Client: The target is an ATP synthase F1 complex delta/epsilon subunit N-terminal domain-containing protein from Actinomycetaceae.

Target sequence: MALQVSIVSRQAELFRGEATHVAIPTVTGSLGILPGRQPLLAAMQAGTVDLTLVGGGTRSIDVDEGFASVDEDEVTIVVDRQIGDQSE

Starting nanobody, numbered sequentially along the chain: QVQLQESGGGLVQAGGSLRLSCAASGRTSDILPMGWYRQAPGKERELVATIIFNGKKIYADSVRGRFTIARDNAKNTVYLQMNSLNPEDTAVYYCNAIAYRSRGPGIEYYWGQGTQVTVSS

Structure prediction before any mutation:
Amino acid sequence: MALQVSIVSRQAELFRGEATHVAIPTVTGSLGILPGRQPLLAAMQAGTVDLTLVGGGTRSIDVDEGFASVDEDEVTIVVDRQIGDQSE
Amino acid sequence: QVQLQESGGGLVQAGGSLRLSCAASGRTSDILPMGWYRQAPGKERELVATIIFNGKKIYADSVRGRFTIARDNAKNTVYLQMNSLNPEDTAVYYCNAIAYRSRGPGIEYYWGQGTQVTVSS
């Protein structure tokens, strides 16, 4: 089973793809999202969104404040801006 | 800054329908999701439905198929059409919006005053 993930900022789409797990930095701590999760709208604080990708591998994106929505295995993460990444 | 004005609550018999409205004013171009939460006596506030700026709609499982959320971008207003109401839908319904902060980075959360929905059997 997989999550369909979209991460966007004011300026650009930061990620679109499939993941088996997404960890988001919520105001109450890191929250893990797995397939089958009940509907959710969660406040995010600045921190790292960690993705475990379908097929293996990981992706981490440092972001500012935002929110995450989950419904029917679709994860939409909206942040003010990306504040860092591991990209080259 | 965003201000939220709710309307449309009231008393309705089971099986009936109501339509809630929430009009946003102020810096509405920065609004990301708008939607509805509800709180019944003795219970925690829970998500009912929300619509994100890209049109994605999210519904709590308890209302899926009965409630429809829609947004009128020209009026900066979201509507919650509530059909097939039952007494368990009785609650105060709060409009919620999340917007980019106008000063500095980040986002802010806005809430309406709440509107009572009462479903009689």
């Amino acid at each position: 089973m997989a999550l369909q993930v979209s991460i966007v900022s004011r300026q650009a789409e930061l990620f679109r793809g499939e993941a088996t797990h997404v960890a988001i930095p919520t105001v109450t701590g890191s929250l893990g999202i797995l397939p089958g999760r009940q509907p959710l709208l969660a406040a995010m604080q600045a921190g790292t969104v960690d993705l475990t990708l379908v097929g293996g591998g990981t992706r981490s994106i440092d972001v500012d404040e935002g929110f995450a929505s989950v419904d029917e295995d679709e994860v939409t993460i909206v942040v003010d801006r990306q504040i860092g990444d591991q990209s080259e | 800054q965003v201000q939220l004005q709710e309307s449309g609550g009231g008393l309705v018999q089971a099986g009936g329908s109501l339509r809630l409205s929430c009009a946003a004013s102020g810096r509405t171009s920065d609004i990301l999701p708008m939607g509805w939460y509800r709180q019944a006596p003795g219970k925690e506030r829970e998500l009912v439905a929300t619509i994100i700026f890209n049109g994605k709609k999210i519904y709590a499982d308890s209302v899926r198929g009965r409630f429809t959320i829609a947004r009128d971008n020209a009026k900066n207003t979201v509507y919650l059409q509530m059909n097939s109401l039952n007494p368990e839908d009785t609650a105060v319904y709060y409009c919620n919006a999340i917007a980019y902060r106008s000063r500095g980075p980040g986002i802010e959360y806005y809430w309406g005053q709440g509107t009572q929905v009462t479903v009689s059997s």

Consultant: Every structure and effect on binding here comes from computation, not experiment.

Client: The first step puts glutamate in place of the binder's Asp30, a CDR1 residue with no steady target contact, and phenylalanine in place of its Tyr109, which rests against the target's Ala43 from CDR3. Quick sanity check: predicted gain, loss, or wash?

Consultant: A wash, so neither mutation carries forward. Glu30 forms a salt bridge with the target's Arg10 and Phe109 still meets Ala43, while the binder's Ile107 loses its packing against Glu65. These changes may cancel.

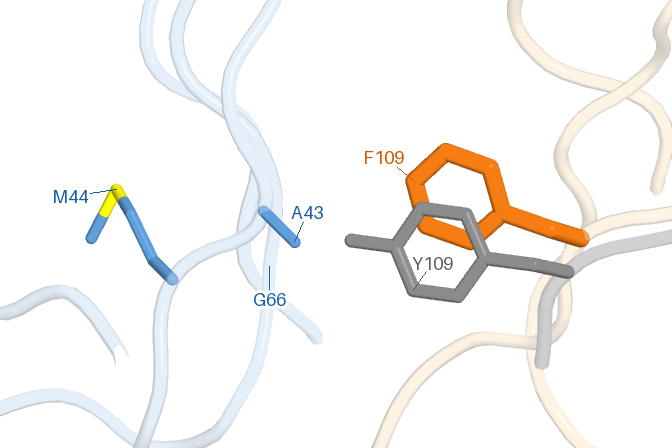
Phenylalanine in place of Tyr109 near target Ala43, Met44 and Gly66, with the old side chain gray, the new one orange and target residues blue. Each close-up shows one of several predicted models, with close polar atoms joined by dashes; the discussion ignores those that don't recur across predictions.

Client: Next is valine in place of Tyr59 in CDR2 and histidine in place of Pro105 in CDR3. Tyr59 only grazes the target's Pro39 and Asp71, and Pro105 its Asp64, Glu65, Asp80 and Arg81. Does the pair help or hurt?

Consultant: It helps predicted binding and becomes the running best. Val59's backbone hydrogen-bonds to Asp71, His105 lies against Arg81, and the binder's Lys56, Ile58 and Tyr100 gain contacts. Two marginal positions now engage, which may explain the gain, though neither is isolated.

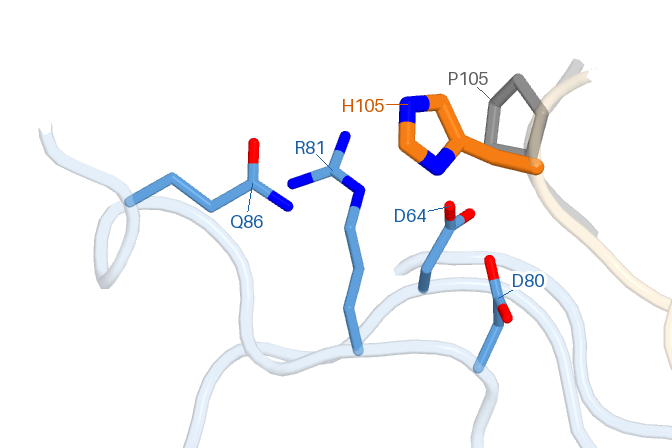
Histidine in place of Pro105 near target Asp64, Asp80 and Arg81.

Client: Say we engineer asparagine in place of Ile58 and tryptophan in place of Tyr100. Ile58, in CDR2, touches the target's Pro39, Ser69 and Asp71. Tyr100, in CDR3, meets its Arg10 and Asp80 and hydrogen-bonds to the backbone of Arg10 and Val79. Gain, loss, or no real change?

Consultant: A predicted loss. Asn58 bonds to the target's backbone at Leu40 and Val70, but the binder's Lys56 lets go of Glu74. Trp100 touches more residues yet makes neither of tyrosine's hydrogen bonds. The larger ring may fit less well.

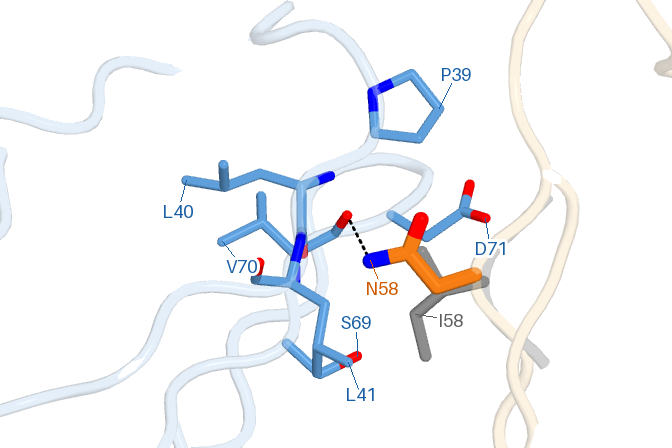
Asparagine in place of Ile58 near target Pro39, Leu40, Ser69, Val70 and Asp71.

Client: I'm tempted to skip asparagine in place of Ile58 combined with serine in place of His105, which lies against the target's Arg81. Would I miss a better binder?

Consultant: No, predicted binding declines. Asn58 hydrogen-bonds to the target's Leu40, Ser69 and Val70, and Ser105 to its Asp64, while the binder's Ile107 loses its bond to Glu65. Burying polar groups means stripping away water, a cost the new bonds may not repay.

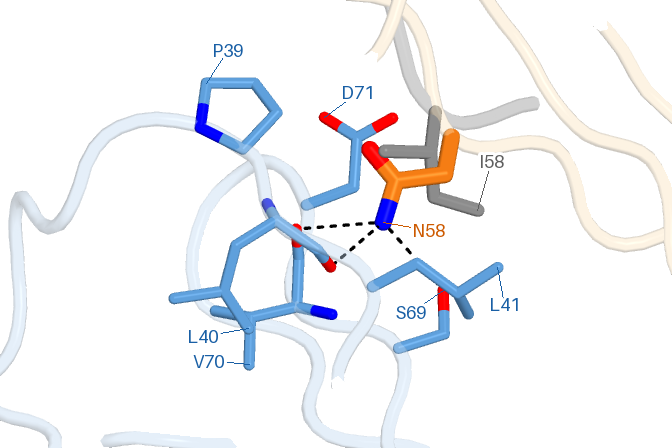
Asparagine in place of Ile58 near target Leu40, Ser69, Val70 and Asp71.

Client: Now tryptophan in place of Tyr100 comes with tyrosine in place of Ile107. That CDR3 isoleucine touches the target's Glu65 and Gly66, and its backbone bonds to Glu65. Gain, loss, or wash?

Consultant: A predicted loss. Tyr107 reaches the target's Ala43 and bonds to the backbone of Met44 and Gly66, while Trp100 again lacks tyrosine's bonds. Tryptophan is common to two losses, which makes it a suspect.

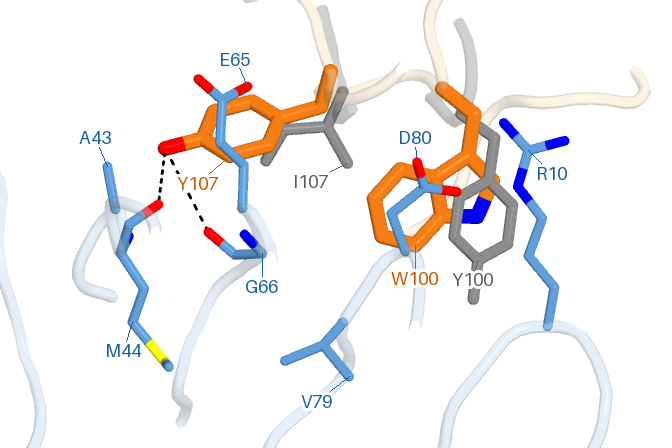
Tryptophan in place of Tyr100 and tyrosine in place of Ile107 near target Arg10, Met44, Gly66 and Asp80.

Client: Take asparagine in place of Ile58, by the target's Ser69, with tyrosine in place of Ile107, by its Gly66. Does that help or hurt?

Consultant: It hurts badly in the prediction. No reliable bound arrangement emerges, so there are no contacts to explain it. Asn58 has now fared poorly with three different partners.

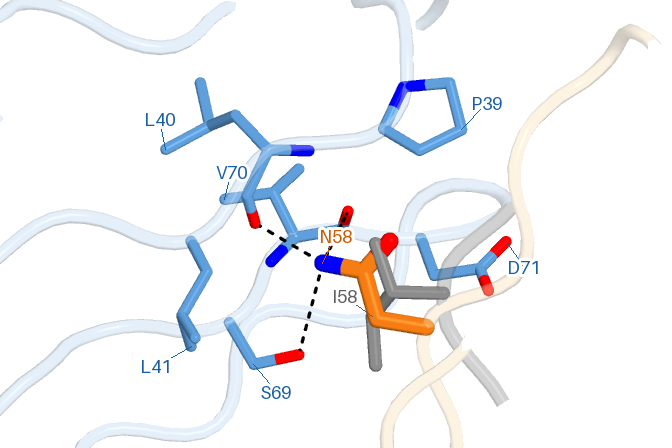
Asparagine in place of Ile58, with target Pro39, Leu40, Ser69 and Asp71.

Client: Say we put glycine in place of Arg101, which forms a salt bridge from CDR3 to the target's Glu65, and arginine in place of His105, beside its Arg81. What happens to binding?

Consultant: No real change is predicted, and the running best stands. Gly101 gives up the bridge, and Arg105 brings positive charge close to Arg81. Both look unfavorable, so this loop tip may simply be tolerant.

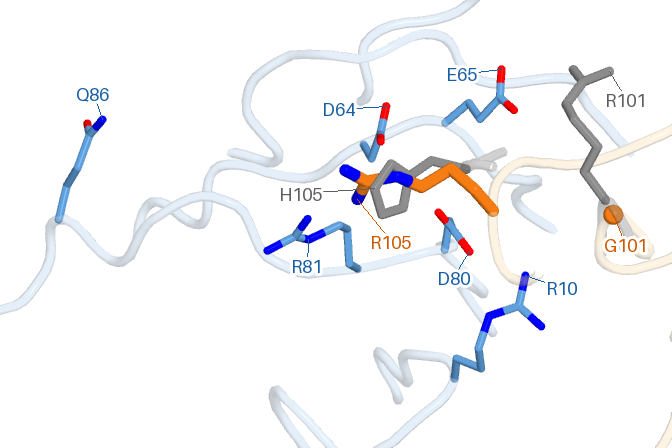
Arginine in place of His105 and glycine in place of Arg101 near target Arg10, Glu65 and Arg81.

Client: Would skipping leucine in place of Pro33 with tyrosine in place of Ile107 mean missing a better binder? Pro33, in CDR1, rests on the target's Phe67, and Ile107 on its Glu65 and Gly66.

Consultant: Yes, keep it. Predicted binding is far better, and this is the new running best. Leu33 reaches the target's Leu41. Tyr107 lies along Glu65, Gly66, Phe67 and Asp80, bonding to the backbone of Glu65 and Asp80. The binder's Ser29 and Ile31 also gain backbone bonds to Arg10, although its Leu32 and Ile52 leave Phe67. Since Tyr107 appears in two earlier losses, its value probably depends on the accompanying mutation.

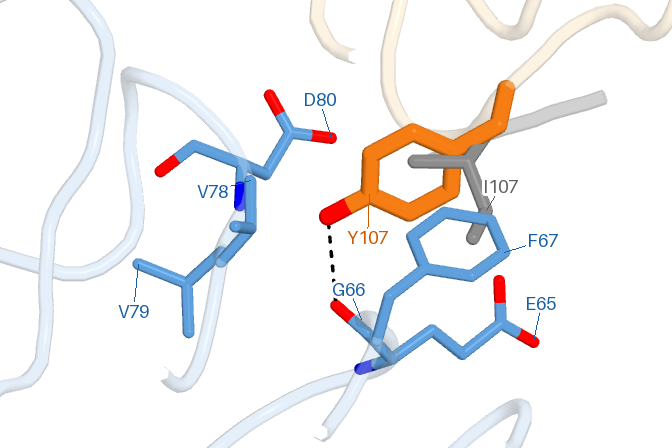
Tyrosine in place of Ile107 near target Glu65, Gly66, Phe67 and Asp80.

Client: A quick check on glutamate in place of Asp30, which only brushes the target's Arg10 and Arg81, plus valine in place of that Tyr107. Gain, loss, or wash?

Consultant: A predicted loss. Glu30 bridges to Arg10, but the binder's Ser29, Ile31 and Leu32 lose their hold on it. Val107 touches only the target's Gly66, and is probably too short to span from Glu65 to Asp80.

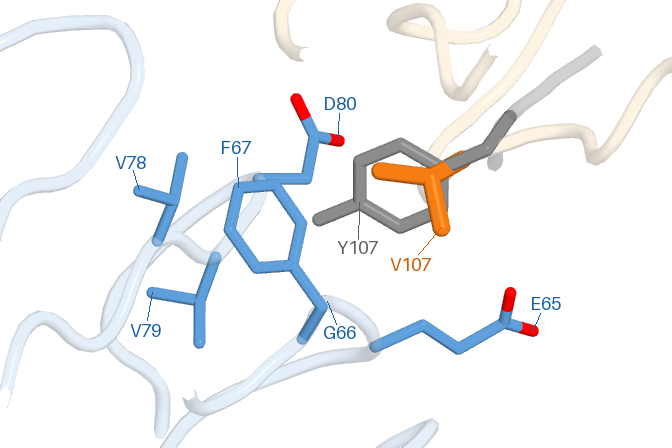
Valine in place of Tyr107 near target Glu65, Gly66, Phe67 and Asp80.

Client: Do tyrosine in place of Ser29 and phenylalanine in place of Tyr100 help or hurt? Ser29's backbone bonds to the target's Arg10. Tyr100 retains its two hydrogen bonds and touches Arg10, Asp80 and Arg81.

Consultant: They hurt predicted binding. Tyr29 keeps the bond, which needs no particular side chain. Phe100 loses both of its own, and the binder's Gly106 and Tyr107 lose contacts with Asp80. That loosening may contribute, but the cause isn't isolated.

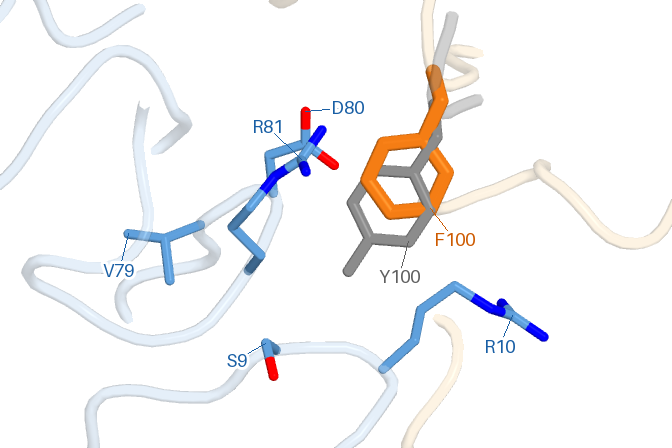
Phenylalanine in place of Tyr100 near target Arg10, Val79, Asp80 and Arg81.

Client: Say phenylalanine in place of Tyr100 comes with leucine in place of His105, which now only skims the target's Asp80. Gain, loss, or no real change?

Consultant: A predicted loss. Leu105 makes just a glancing contact with the target's Glu65. Phe100 again lacks the hydrogen bonds, and the same Asp80 contacts go, so suspicion falls on the shared phenylalanine.

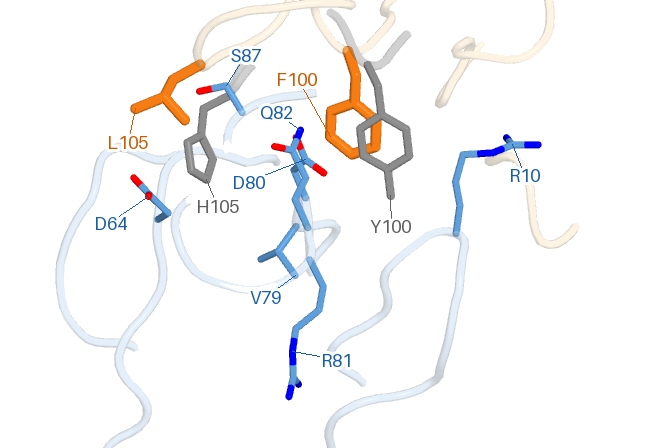
Phenylalanine in place of Tyr100 and leucine in place of His105 near target Arg10, Asp64, Asp80 and Arg81.

Client: I'm tempted to pass over phenylalanine in place of both Tyr100 and Tyr107, each of which bonds to target backbone. Would I miss a better binder?

Consultant: No, predicted binding falls sharply. Phe107 spreads onto the target's Val78 and Val79, but both rings lose their bonds to target backbone, and CDR1 releases Arg10. Broader hydrophobic contact apparently cannot make up for those combined losses.

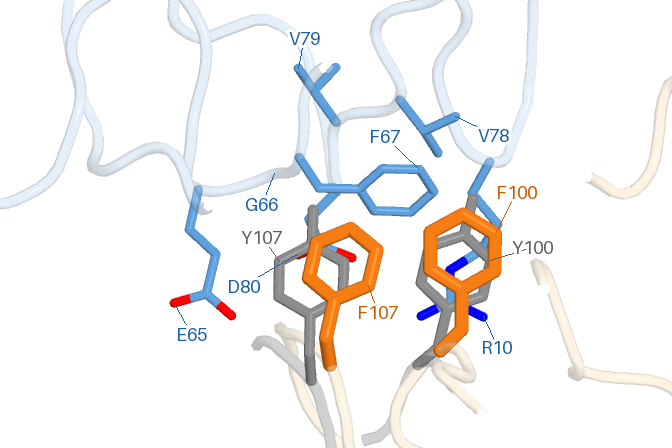
Phenylalanine in place of Tyr100 and Tyr107 near target Arg10, Glu65, Phe67 and Asp80.

Client: The next step has tryptophan in place of Tyr100, beside the target's Arg10, and aspartate in place of Ser102, a CDR3 residue hardly touching its Arg81. Gain, loss, or wash?

Consultant: A large predicted loss. Asp102 finds no steady partner. Trp100 adds contact with the target's Val78 but loses the hydrogen bonds, and CDR1 shifts from Arg10 toward Phe67. The bulky ring may be displacing that loop.

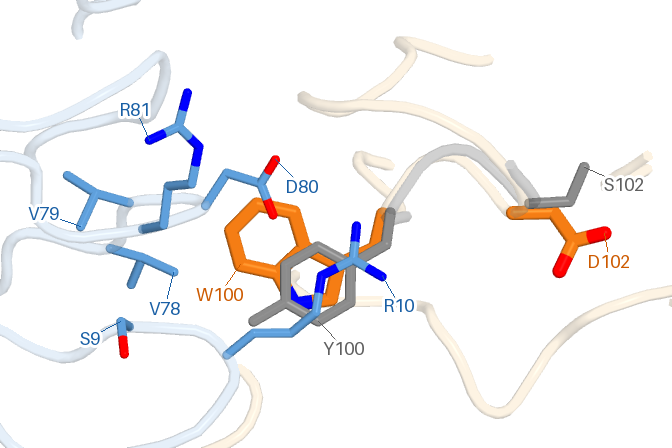
Tryptophan in place of Tyr100 and aspartate in place of Ser102 near target Arg10, Val78, Asp80 and Arg81.

Client: Do histidine in place of Lys56 and phenylalanine in place of Ile98 help or hurt? Lys56, in CDR2, forms a salt bridge with the target's Glu74, and Ile98, in CDR3, sits against its Phe67.

Consultant: They hurt predicted binding a great deal. His56, shorter and mostly neutral, trades the bridge for a hydrogen bond to the target's Thr76. Phe98 still meets Phe67, but the binder's Tyr107 and Tyr109 no longer do. Lost charge pairing or crowding could be responsible.

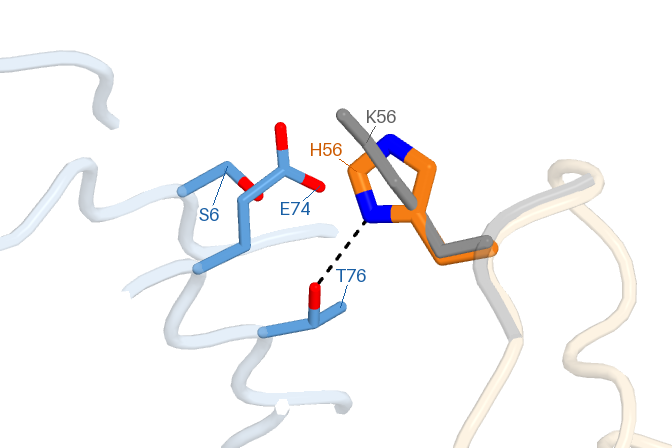
Histidine in place of Lys56 near target Ser6, Glu74 and Thr76.

Client: Say we engineer leucine in place of both Ser29 and Tyr100, which each hydrogen-bond to the target's Arg10. Gain, loss, or no real change?

Consultant: No real change is predicted, so the running best stays. Leu29 keeps the backbone bond, while Leu100 touches only the target's Asp80. The binder's Gly106 and Tyr107 lose their Asp80 contacts as they do with Phe100, and Leu33 gains Phe67. The contacts don't explain this tolerance, but it suggests that losing Tyr100's bonds isn't the whole story behind the earlier declines.

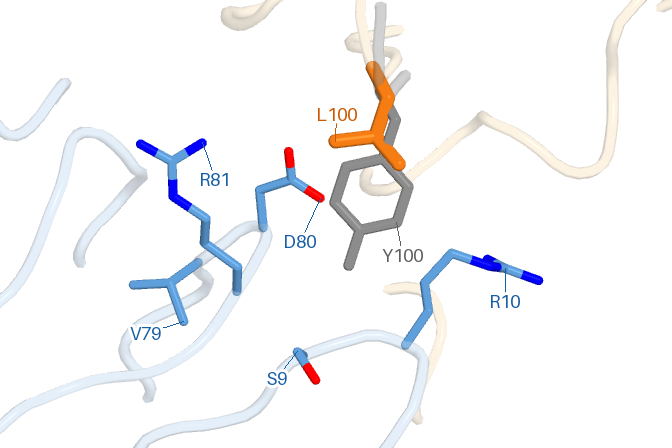
Leucine in place of Tyr100 near target Arg10, Val79, Asp80 and Arg81.

Client: Would I miss a better binder by dropping tyrosine in place of Ile52 with valine in place of Ile98? Ile52, in CDR2, nestles against the target's Thr76 and Val78, and Ile98 against its Phe67.

Consultant: No, predicted binding is far worse, with no dependable model of the complex. Tyrosine may be too bulky against these strands, or valine too small, but that is conjecture.

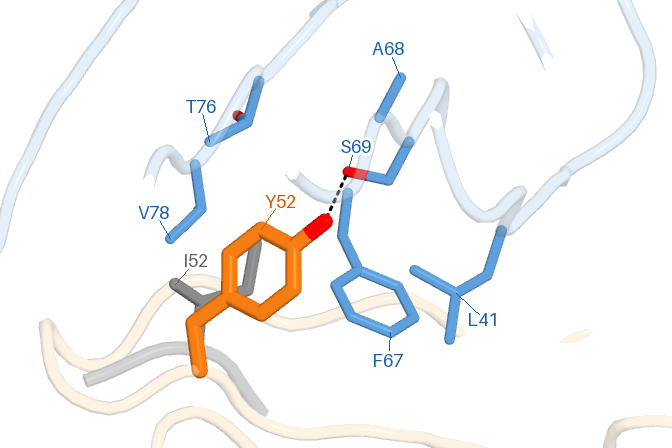
Tyrosine in place of Ile52, with target Leu41, Phe67, Thr76 and Val78.

Client: Consider tyrosine in place of Asn54, a CDR2 residue just brushing the target's Val8 and Thr76, plus phenylalanine in place of Tyr100, by its Arg10. Gain, loss, or wash?

Consultant: A large predicted loss. Tyr54 settles against Val8 and the binder's Lys56 gains hydrogen bonds, but Ser29, Ile31 and Phe100 all lose their bonds to Arg10. The CDR2 gains probably cannot offset that wider release.

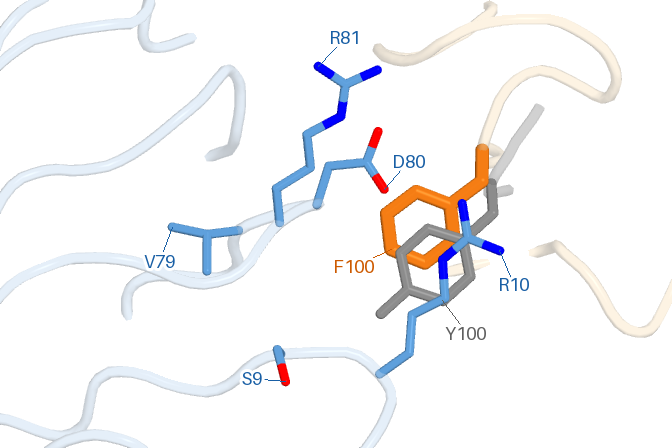
Phenylalanine in place of Tyr100 near target Ser9, Arg10, Val79 and Asp80.

Client: Do isoleucine in place of Asp30 and glutamine in place of Phe53 help or hurt? Asp30 is only faintly in touch with the target's Arg10 and Arg81, while Phe53, in CDR2, covers its Val8, Ser9 and Arg10.

Consultant: They hurt predicted binding severely, and no trustworthy bound structure results. Swapping a ring for a polar amide beside Val8 is a plausible cause, though Ile30 may share the blame.

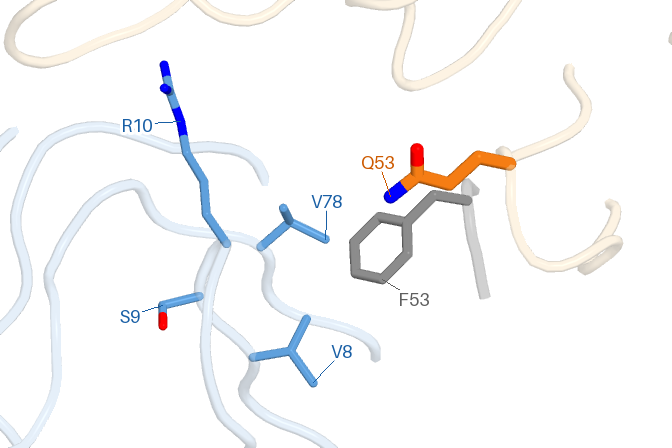
Glutamine in place of Phe53, with target Val8, Ser9, Arg10 and Val78.

Client: Which design comes out best overall?

Consultant: The one from step eight, carrying Leu33, Val59, His105 and Tyr107. It has a confidently modelled interface and is predicted to bind far better than the start.

Final sequence: QVQLQESGGGLVQAGGSLRLSCAASGRTSDILLMGWYRQAPGKERELVATIIFNGKKIVADSVRGRFTIARDNAKNTVYLQMNSLNPEDTAVYYCNAIAYRSRGHGYEYYWGQGTQVTVSS

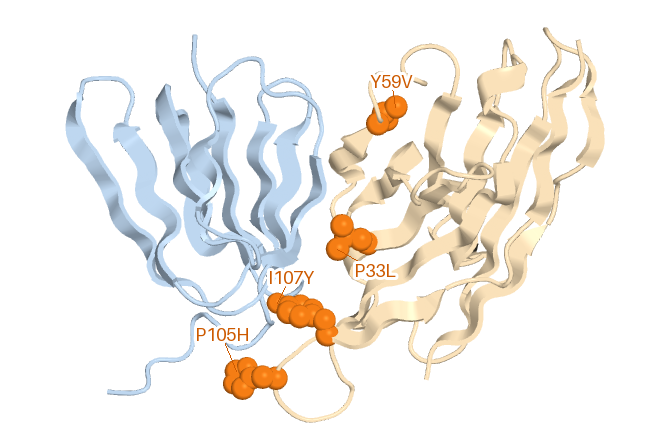
The whole final complex, target pale blue and binder pale orange, with side chains that differ from the start as orange spheres.

Client: So what does this target want from a binder?

Consultant: The predictions favor hydrophobic side chains against its strands: the binder's Leu33 on Leu41, Ile52 on Thr76 and Val78, Phe53 on Val8, Ile58 by Ser69, and Ile98 on Phe67. Around these, they favor positive charge, with Lys56 facing the target's Glu74 and framework Arg64 facing its Asp71 and Glu72, plus Val59's backbone bond to Asp71.

At the target's loops, the favored design holds Arg10 through the CDR1 backbone and spans Glu65 to Asp80 with Tyr107, in the company of Leu33. Tyrosine is the safest choice at binder position 100, although leucine is tolerated alongside Leu29.

They disfavor designs with tryptophan or phenylalanine at 100, asparagine at 58, valine or phenylalanine at 107, or substitutions at 52, 53, 56 and 98, and a salt bridge from position 30 brings no evident benefit. Because all mutations come in pairs, these preferences are inferences, strongest where they recur with different partners.